The target is a helicase from Bacteroidota, possibly a single domain of it.

Target sequence: MQEIEIINQNLDKEDLLNKLSLSKIRINDYAKLIFDFPTFNYKNSEHKITIAQLTLSSLGLKNGGSFGEIEKAMKSNNFDFCPLEFAPYIRLYYQSQKPSEIIVKNQHPQDSILIFSKPLIMDDNFPKGFYIRNIENTLWLRAYICSDDYFWKPETEIILRIKPCS

Starting nanobody, numbered sequentially along the chain: QVQLQESGGGLVQAGGSLRLSCAASGIIEDIDQGAWYRQTPGKQRERIAIIYSDGETFYVDSVKGRFTISRDDAKNTMYLQMNSLIPEDTAVYYCNLYLGEDDERLGFWGRGTQVTVSS

Here is the predicted structure of the unmutated complex.
Amino acid sequence: MQEIEIINQNLDKEDLLNKLSLSKIRINDYAKLIFDFPTFNYKNSEHKITIAQLTLSSLGLKNGGSFGEIEKAMKSNNFDFCPLEFAPYIRLYYQSQKPSEIIVKNQHPQDSILIFSKPLIMDDNFPKGFYIRNIENTLWLRAYICSDDYFWKPETEIILRIKPCS
Amino acid sequence: QVQLQESGGGLVQAGGSLRLSCAASGIIEDIDQGAWYRQTPGKQRERIAIIYSDGETFYVDSVKGRFTISRDDAKNTMYLQMNSLIPEDTAVYYCNLYLGEDDERLGFWGRGTQVTVSS
Repeated sequence: MQEIEIINQNLDKEDLLNKLSLSKIRINDYAKLIFDFPTFNYKNSEHKITIAQLTLSSLGLKNGGSFGEIEKAMKSNNFDFCPLEFAPYIRLYYQSQKPSEIIVKNQHPQDSILIFSKPLIMDDNFPKGFYIRNIENTLWLRAYICSDDYFWKPETEIILRIKPCS
Repeated sequence: QVQLQESGGGLVQAGGSLRLSCAASGIIEDIDQGAWYRQTPGKQRERIAIIYSDGETFYVDSVKGRFTISRDDAKNTMYLQMNSLIPEDTAVYYCNLYLGEDDERLGFWGRGTQVTVSS
């Protein structure tokens, strides 16, 4: 498991969106809803976090899991939620992400990566968090809406924060 | 408005078979993920079978080999074939479907259908 350090650049909304655009990273309408939400914290988060990318099966979820099952498994393995405000910086770090095939609808494309974060509000009709993908050599930072009981496949790739202290 | 309708429940003798159906109406989006749950009085709802958009399936041990989940995407319908039924299978069975496009994984639930297995 490779540990990666992500630096908070403390960009405000306009500077963040401009940096994404200059890097040719697109965002969807659900991501815009998170960026426009009044309590989304662009600044004053931790200076940096350490993250890891892993599958749900390697986290111990051999048959996959729901949001709550993933949360329980991550806590049992010294992981935590990624702060939502770090997702754009994670996207900016992962610019070598491989393109996926465009043959499926209504699910994360192959090689997409879920950034597992605590939602801003407890409403299944509001974006729960972000994921990243590369479709036709276009890098995306996307947000999604999802019921808590949706069952994620064991091969789902996720990014979790590594707890800073032992 | 998406609505789910379960059918095929009822009373059956132990050793018998039932086929449950879950039909979605109100939209023509593809099924992403489907699942069957069951619940006995006083217990938590148990997820017993899942089918993914790629056709991959998962079953809990208590039904593996006896129950088969399947889907017909052209009809927006999911099925549960239940064979070799035992009295412990008596429960209300609920279907759960995820229908949506793009970045949506919103679940819809049926009202449930009673399955009663007599000895």

All structures and binding outcomes here come from computation, and none has been measured.

## Mutant D32G

With D32G applied, predicted binding to the target is enhanced. Asp32, in the binder's CDR1, lies against the target's Asn106 and Tyr150 and hydrogen-bonds to the latter, whereas glycine only grazes Asn106. New contacts form nearby: binder Tyr52 meets target Phe151, and binder Ser53 and Tyr98 hydrogen-bond to target Lys105 and Asn106, respectively. Removing the side chain may give the loops room to settle. This mutant becomes the current lead.

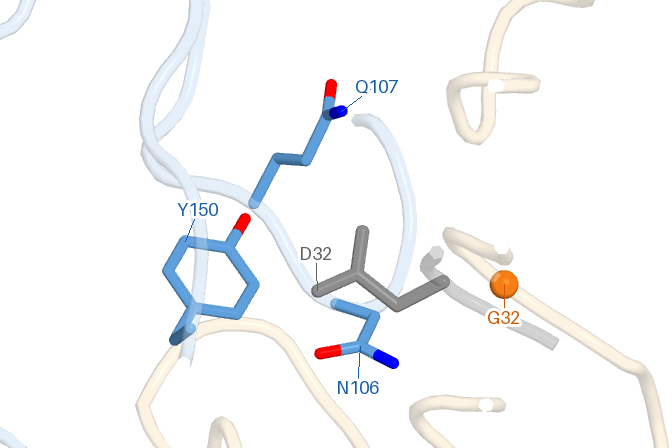
D32G beside target Asn106, Gln107 and Tyr150, with the old side chain in gray, the new in orange and target residues in blue. Here and below, any dashes link polar atoms that lie close in one sampled model; the text goes by what most predictions agree on, which may be fewer bonds.

## Mutant G34D

Given G34D, modelled binding drops sharply. Neither residue at this CDR1 position holds a steady target contact, so direct contacts do not explain the loss. Binder Tyr52 does leave target Phe151, hinting that the added side chain disturbs its neighbours. Gly34 stays.

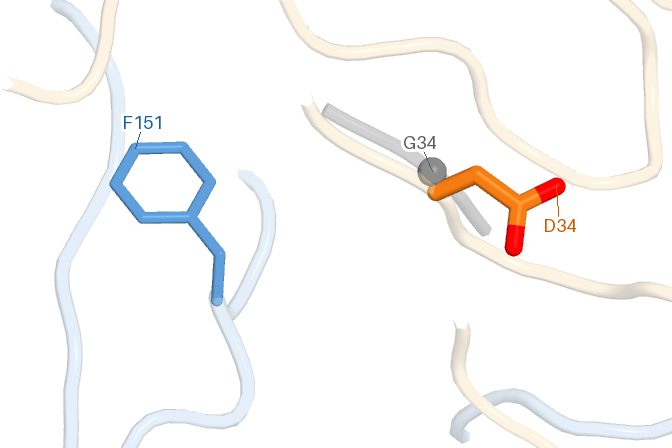
G34D with target Phe151.

## Mutant D30T

The D30T mutant is predicted to bind about as well as the current lead. Binder Asp30 forms a salt bridge with target Lys105, while threonine only brushes Lys105 and Asn106. The charge pair therefore seems dispensable, but with nothing gained, Asp30 is retained.

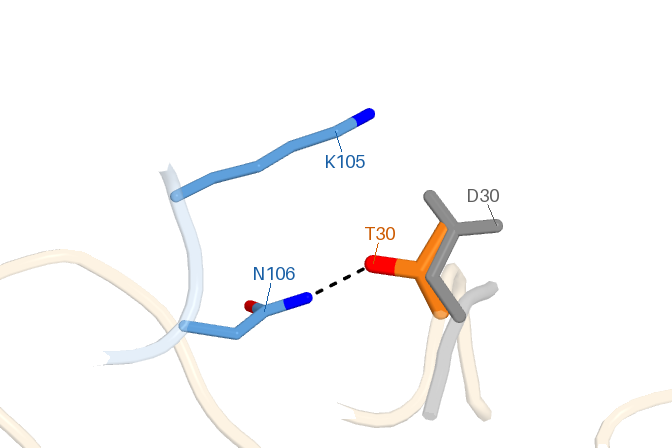
D30T with target Lys105 and Asn106.

## Mutant G100V

With G100V in place, binding is expected to strengthen. Gly100, in the binder's CDR3, scarcely reaches target Asn106, but valine rests against both Asn106 and Gln107. Binder Tyr52 also gains contacts with target Asn63 and Pro154, though a salt bridge between binder Asp102 and target Arg133 is lost. Even polar residues offer surface to pack against, and a compact nonpolar group plausibly fills a gap here. The current lead is now D32G/G100V.

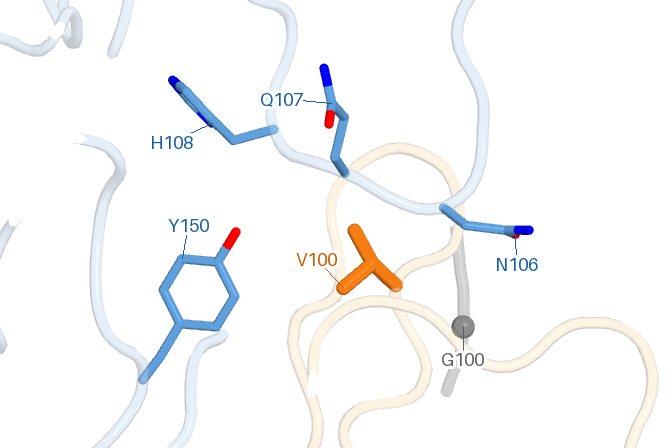
G100V with target Asn106, Gln107, His108 and Tyr150.

## Mutant G32L

Computed binding falls steeply with G32L. Leucine reaches target Gln107, which the binder's glycine does not, but binder Val100 loses its own contact with that residue. Binder Tyr98 also gives up a hydrogen bond to target Asp149 and its packing with Phe151. The leucine probably crowds CDR3, and it is not kept.

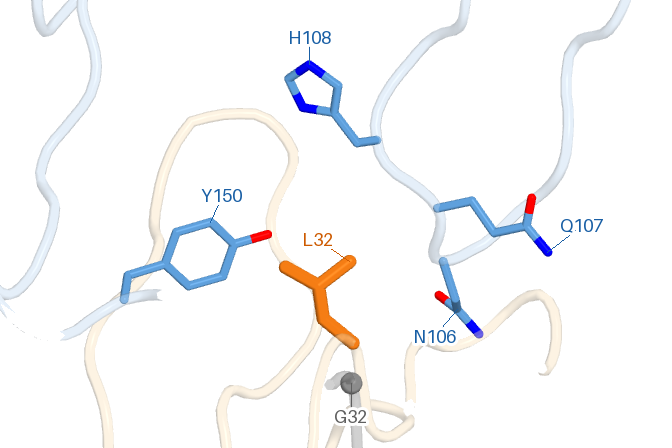
G32L with target Asn106, Gln107, His108 and Tyr150.

## Mutant R105Y

R105Y brings a predicted loss of affinity. Arg105, in the binder's CDR3, lies along target His108, Tyr144, Cys146, Tyr150 and Trp152, hydrogen-bonding to His108 and pairing its backbone with Ile145 and Ser147. Tyrosine preserves most of this but misses Trp152. A rigid ring may follow this surface less well than a long, flexible chain. The current lead keeps arginine.

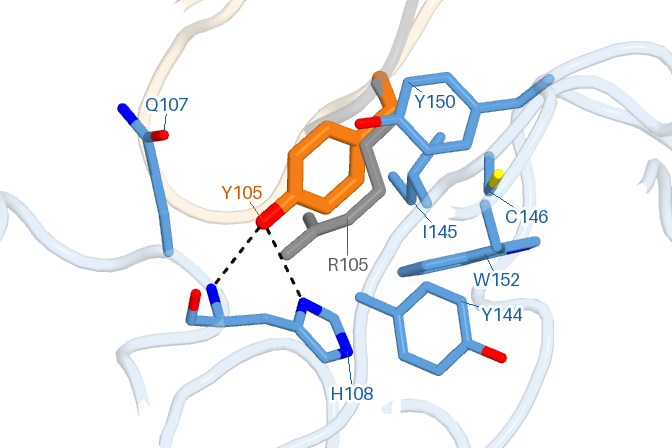
R105Y with target residues including His108, Tyr144, Cys146, Tyr150 and Trp152.

## Mutant S53D

With S53D applied, modelled binding is reduced. Ser53, in the binder's CDR2, hydrogen-bonds to the backbone of target Asn106. Aspartate instead touches target Gln107 and forms a salt bridge with Lys153, while binder Glu56 loses its bridge to that lysine. The mutation thus appears to trade one charge pair for another at the cost of a hydrogen bond, and it is discarded.

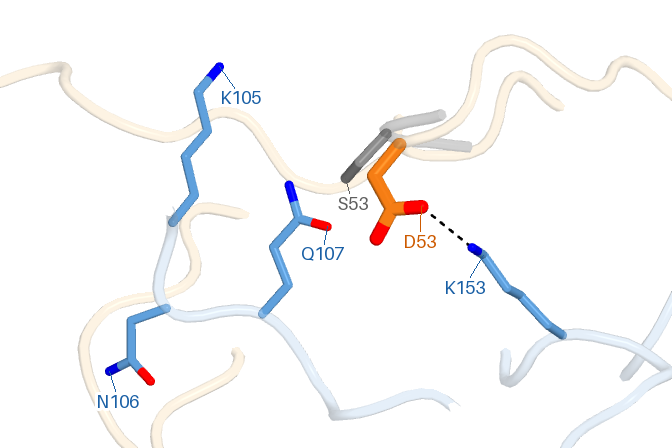
S53D with target Lys105, Asn106, Gln107 and Lys153.

## Mutant Q33W

Given Q33W, predicted binding drops a long way. Gln33, in the binder's CDR1, sits against target Tyr150 and Phe151 and hydrogen-bonds to both. Tryptophan keeps the packing without those bonds, and binder Tyr52 and Ser53 lose contacts with target Pro154 and Asn106. Despite the aromatic neighbours, so large a ring seems a poor fit. Gln33 stays.

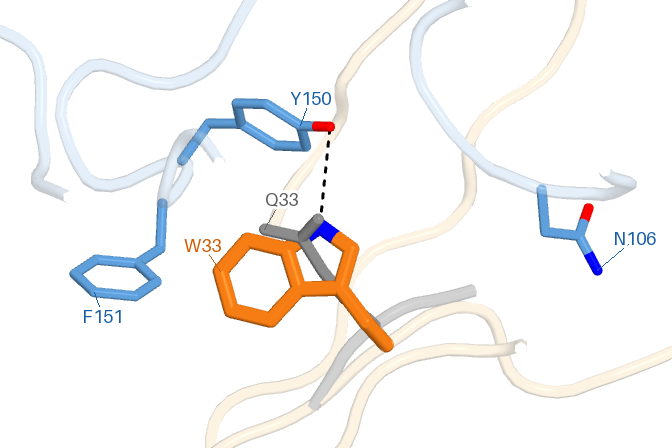
Q33W with target Asn106, Tyr150 and Phe151.

## Mutant R105M

R105M leaves predicted affinity about level. Methionine loses the binder arginine's contacts with target His108, yet still lies along Tyr144, Cys146, Tyr150 and Trp152 and keeps the backbone pairing. Since methionine is uncharged, length and flexibility appear to matter more here than positive charge. The current lead is unchanged.

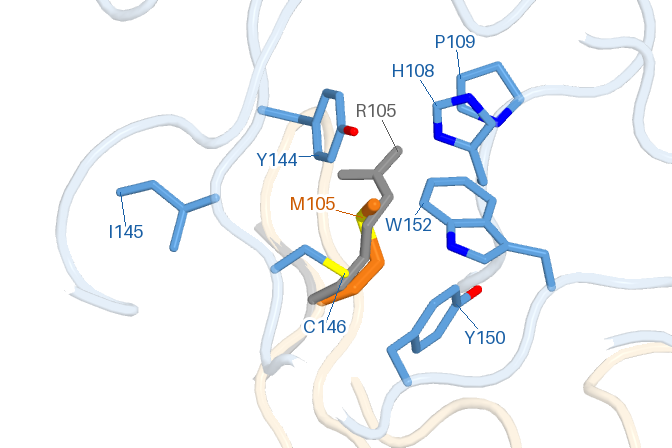
R105M with target residues including His108, Tyr144, Cys146, Tyr150 and Trp152.

## Mutant G32M

With G32M, binding is expected to weaken. Methionine packs against target Asn106, which the binder's glycine only skims, but binder Gln33 loses its hydrogen bond to target Tyr150, and binder Tyr52 leaves target Pro154. Aspartate, leucine and methionine all trail glycine, suggesting that this position needs space or backbone freedom. Gly32 remains.

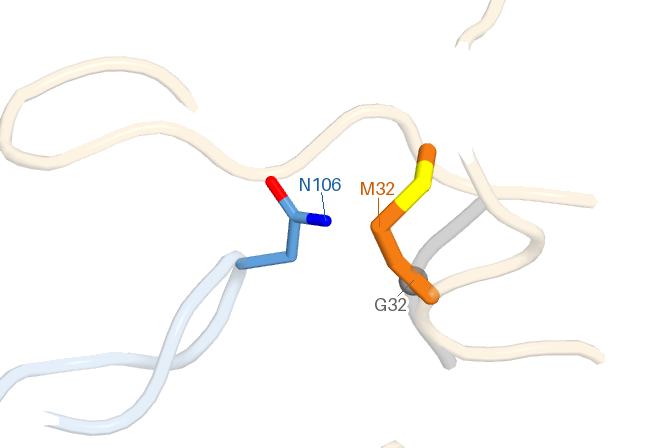
G32M with target Asn106.

## Mutant G34N

Computed binding declines with G34N. Binder Gly34 lightly touches target Phe151 in the current lead, whereas asparagine makes no lasting contact. The flanking binder residues Gln33 and Ala35 both lose their packing with Phe151. Because a neutral side chain also hurts, aspartate's charge is unlikely to be the whole problem at this position. Glycine is kept.

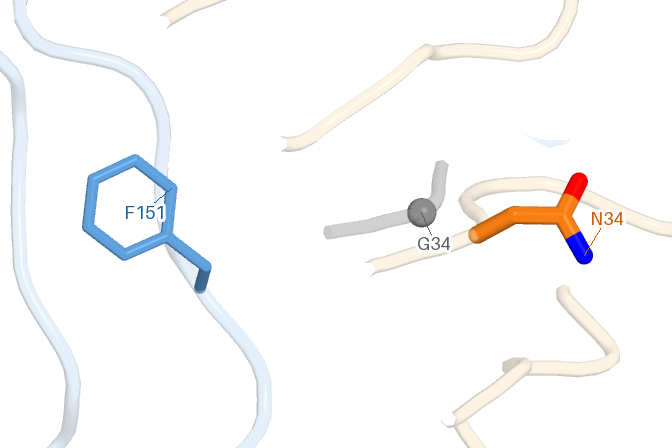
G34N with target Phe151.

## Mutant Y52L

Y52L yields a predicted gain in affinity. Tyr52, in the binder's CDR2, hydrogen-bonds to the backbones of target Asn63 and Trp152 and packs with Phe151, Lys153 and Pro154. Leucine touches just Gln107 and Lys153. Meanwhile, binder Ser53 trades its hydrogen bond to target Asn106 for bonds to Lys105 and Gln107, and binder Asp30 bonds to Asn106. The smaller side chain may let CDR2 sit better against this target loop, outweighing the lost contacts. The current lead becomes D32G/Y52L/G100V.

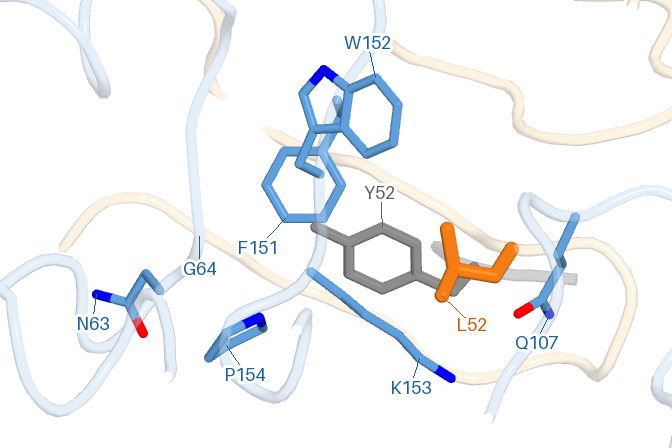
Y52L with target residues including Asn63, Gln107, Phe151, Trp152, Lys153 and Pro154.

## Mutant Q33G

With Q33G applied, modelled binding is greatly reduced. Binder Gln33 no longer hydrogen-bonds to the target in the current lead, but it still packs with Tyr150 and Phe151, and glycine forfeits both contacts. Binder Tyr98 also loses its bond to the Tyr150 backbone. Together with the tryptophan result, this suggests a need for a medium-sized side chain. Gln33 is retained.

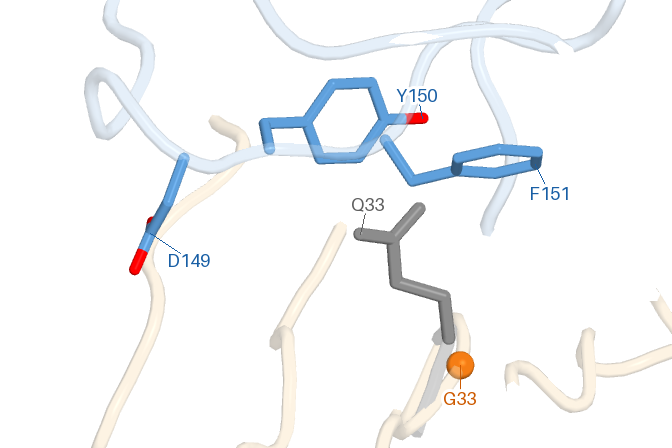
Q33G with target Asp149, Tyr150 and Phe151.

## Mutant R105N

Given R105N, predicted binding drops. Asparagine maintains backbone pairing and still touches target Cys146 and Tyr150, but lacks the binder arginine's contacts with His108 and Tyr144. It is probably too short to cover the surface that arginine and methionine span, so it is not carried forward.

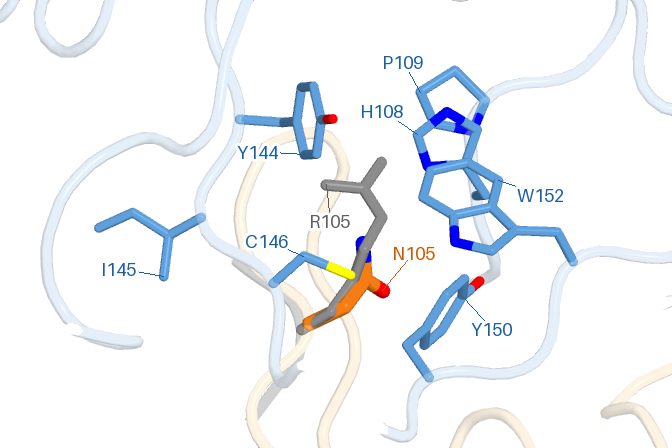
R105N with target residues including His108, Tyr144, Cys146 and Tyr150.

## Mutant I31E

I31E lowers predicted affinity. Both isoleucine and glutamate at this CDR1 position make only glancing contact with target Asn106, and the one clear change is that binder Asp30 loses its hydrogen bond to that residue. The contacts explain little, though a second negative charge beside Asp30 could unsettle the loop. Ile31 stays.

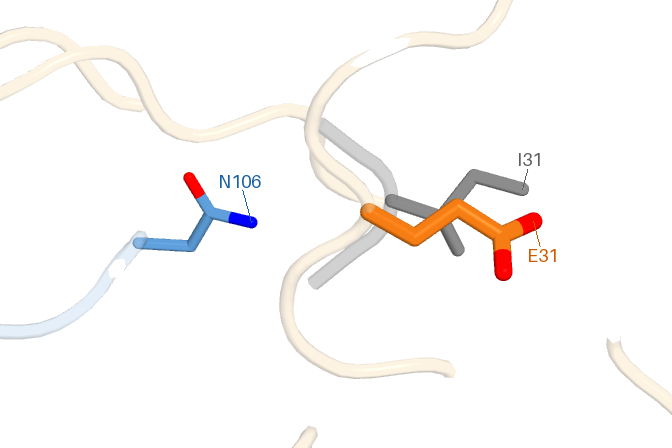
I31E with target Asn106.

## Mutant L52I

With L52I in place, binding is expected to be weaker. Isoleucine keeps the binder leucine's contact with target Gln107 but misses Lys153, and binder Ser53 and Asp54 lose their packing with target Asn106 and Val104. The two side chains are the same size, so branching closer to the backbone is the likely difficulty. Leu52 is kept.

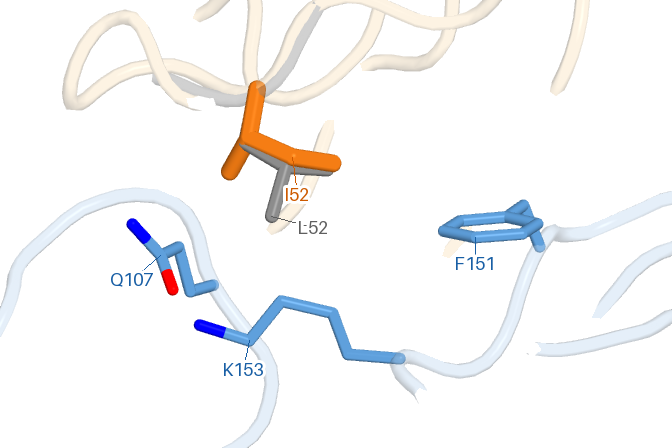
L52I with target Gln107, Phe151 and Lys153.

## Mutant Y59N

Given Y59N, computed binding stays roughly level. Tyr59, in the binder's CDR2, only brushes target Asn63, and asparagine has no steady contact. Binder Asp102 gains bonds to target Tyr131 and Arg133 without evident benefit. The position seems peripheral, and the current lead stands.

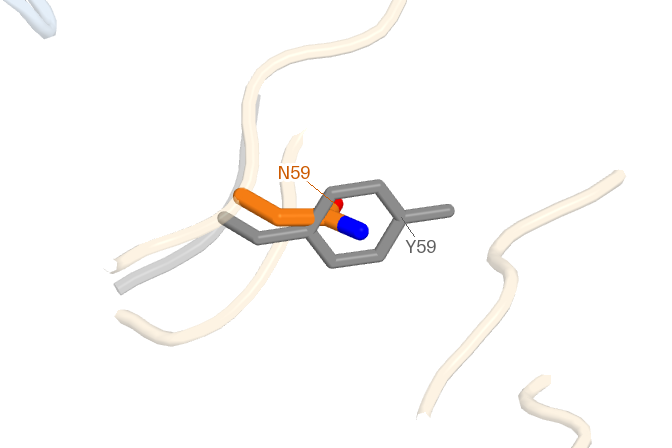
Y59N, with no target residue close enough to be drawn.

## What the predictions favor

The best design is D32G/Y52L/G100V. It is predicted to bind far better than the starting nanobody, and its interface is modelled with confidence.

Final sequence: QVQLQESGGGLVQAGGSLRLSCAASGIIEDIGQGAWYRQTPGKQRERIAIILSDGETFYVDSVKGRFTISRDDAKNTMYLQMNSLIPEDTAVYYCNLYLVEDDERLGFWGRGTQVTVSS

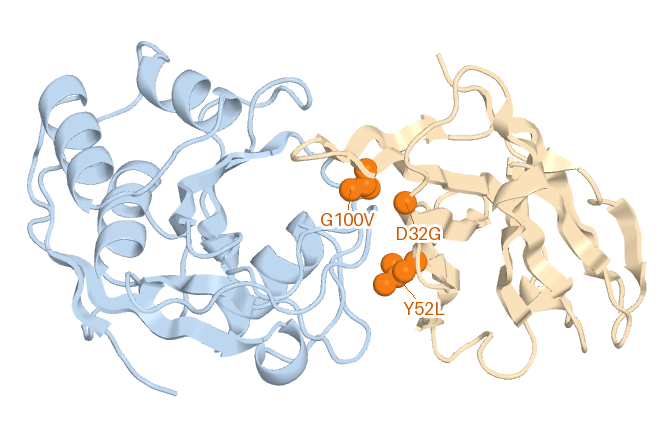
The final complex, with the target in pale blue, the binder in pale orange and side chains that differ from the start as orange spheres.

Along the target's loop from Val104 to Gln107, the predictions favor compact binder side chains: valine at 100, leucine at 52 and serine at 53. Against the target's aromatic Tyr150 and Phe151, they favor glutamine at binder position 33, flanked by glycines at 32 and 34. Binder position 105 does best with a long, flexible chain, arginine or methionine, lying along target Tyr144, Cys146 and Tyr150.

Other modelled contacts are never tested by mutation, so their importance is inferred from structure alone. Binder Asp103 forms a salt bridge with target Arg142 and hydrogen-bonds to Asn28, Tyr131 and Ile145. Binder Tyr98 lies against target Asp149 and Tyr150. Binder Arg47, Ile50 and Phe58 gather around target Phe151, with Arg47 also bridging to Glu69.

On the binder, the predictions argue against adding side chains at 32 or 34, glycine or tryptophan at 33, acidic residues at 31 or 53, tyrosine or isoleucine at 52, and asparagine or tyrosine at 105. Positions 30 and 59 each tolerate the one substitution tried. Overall, they favor side chains that fit the available space and let their neighbours reach the target, even at the price of a hydrogen bond or salt bridge.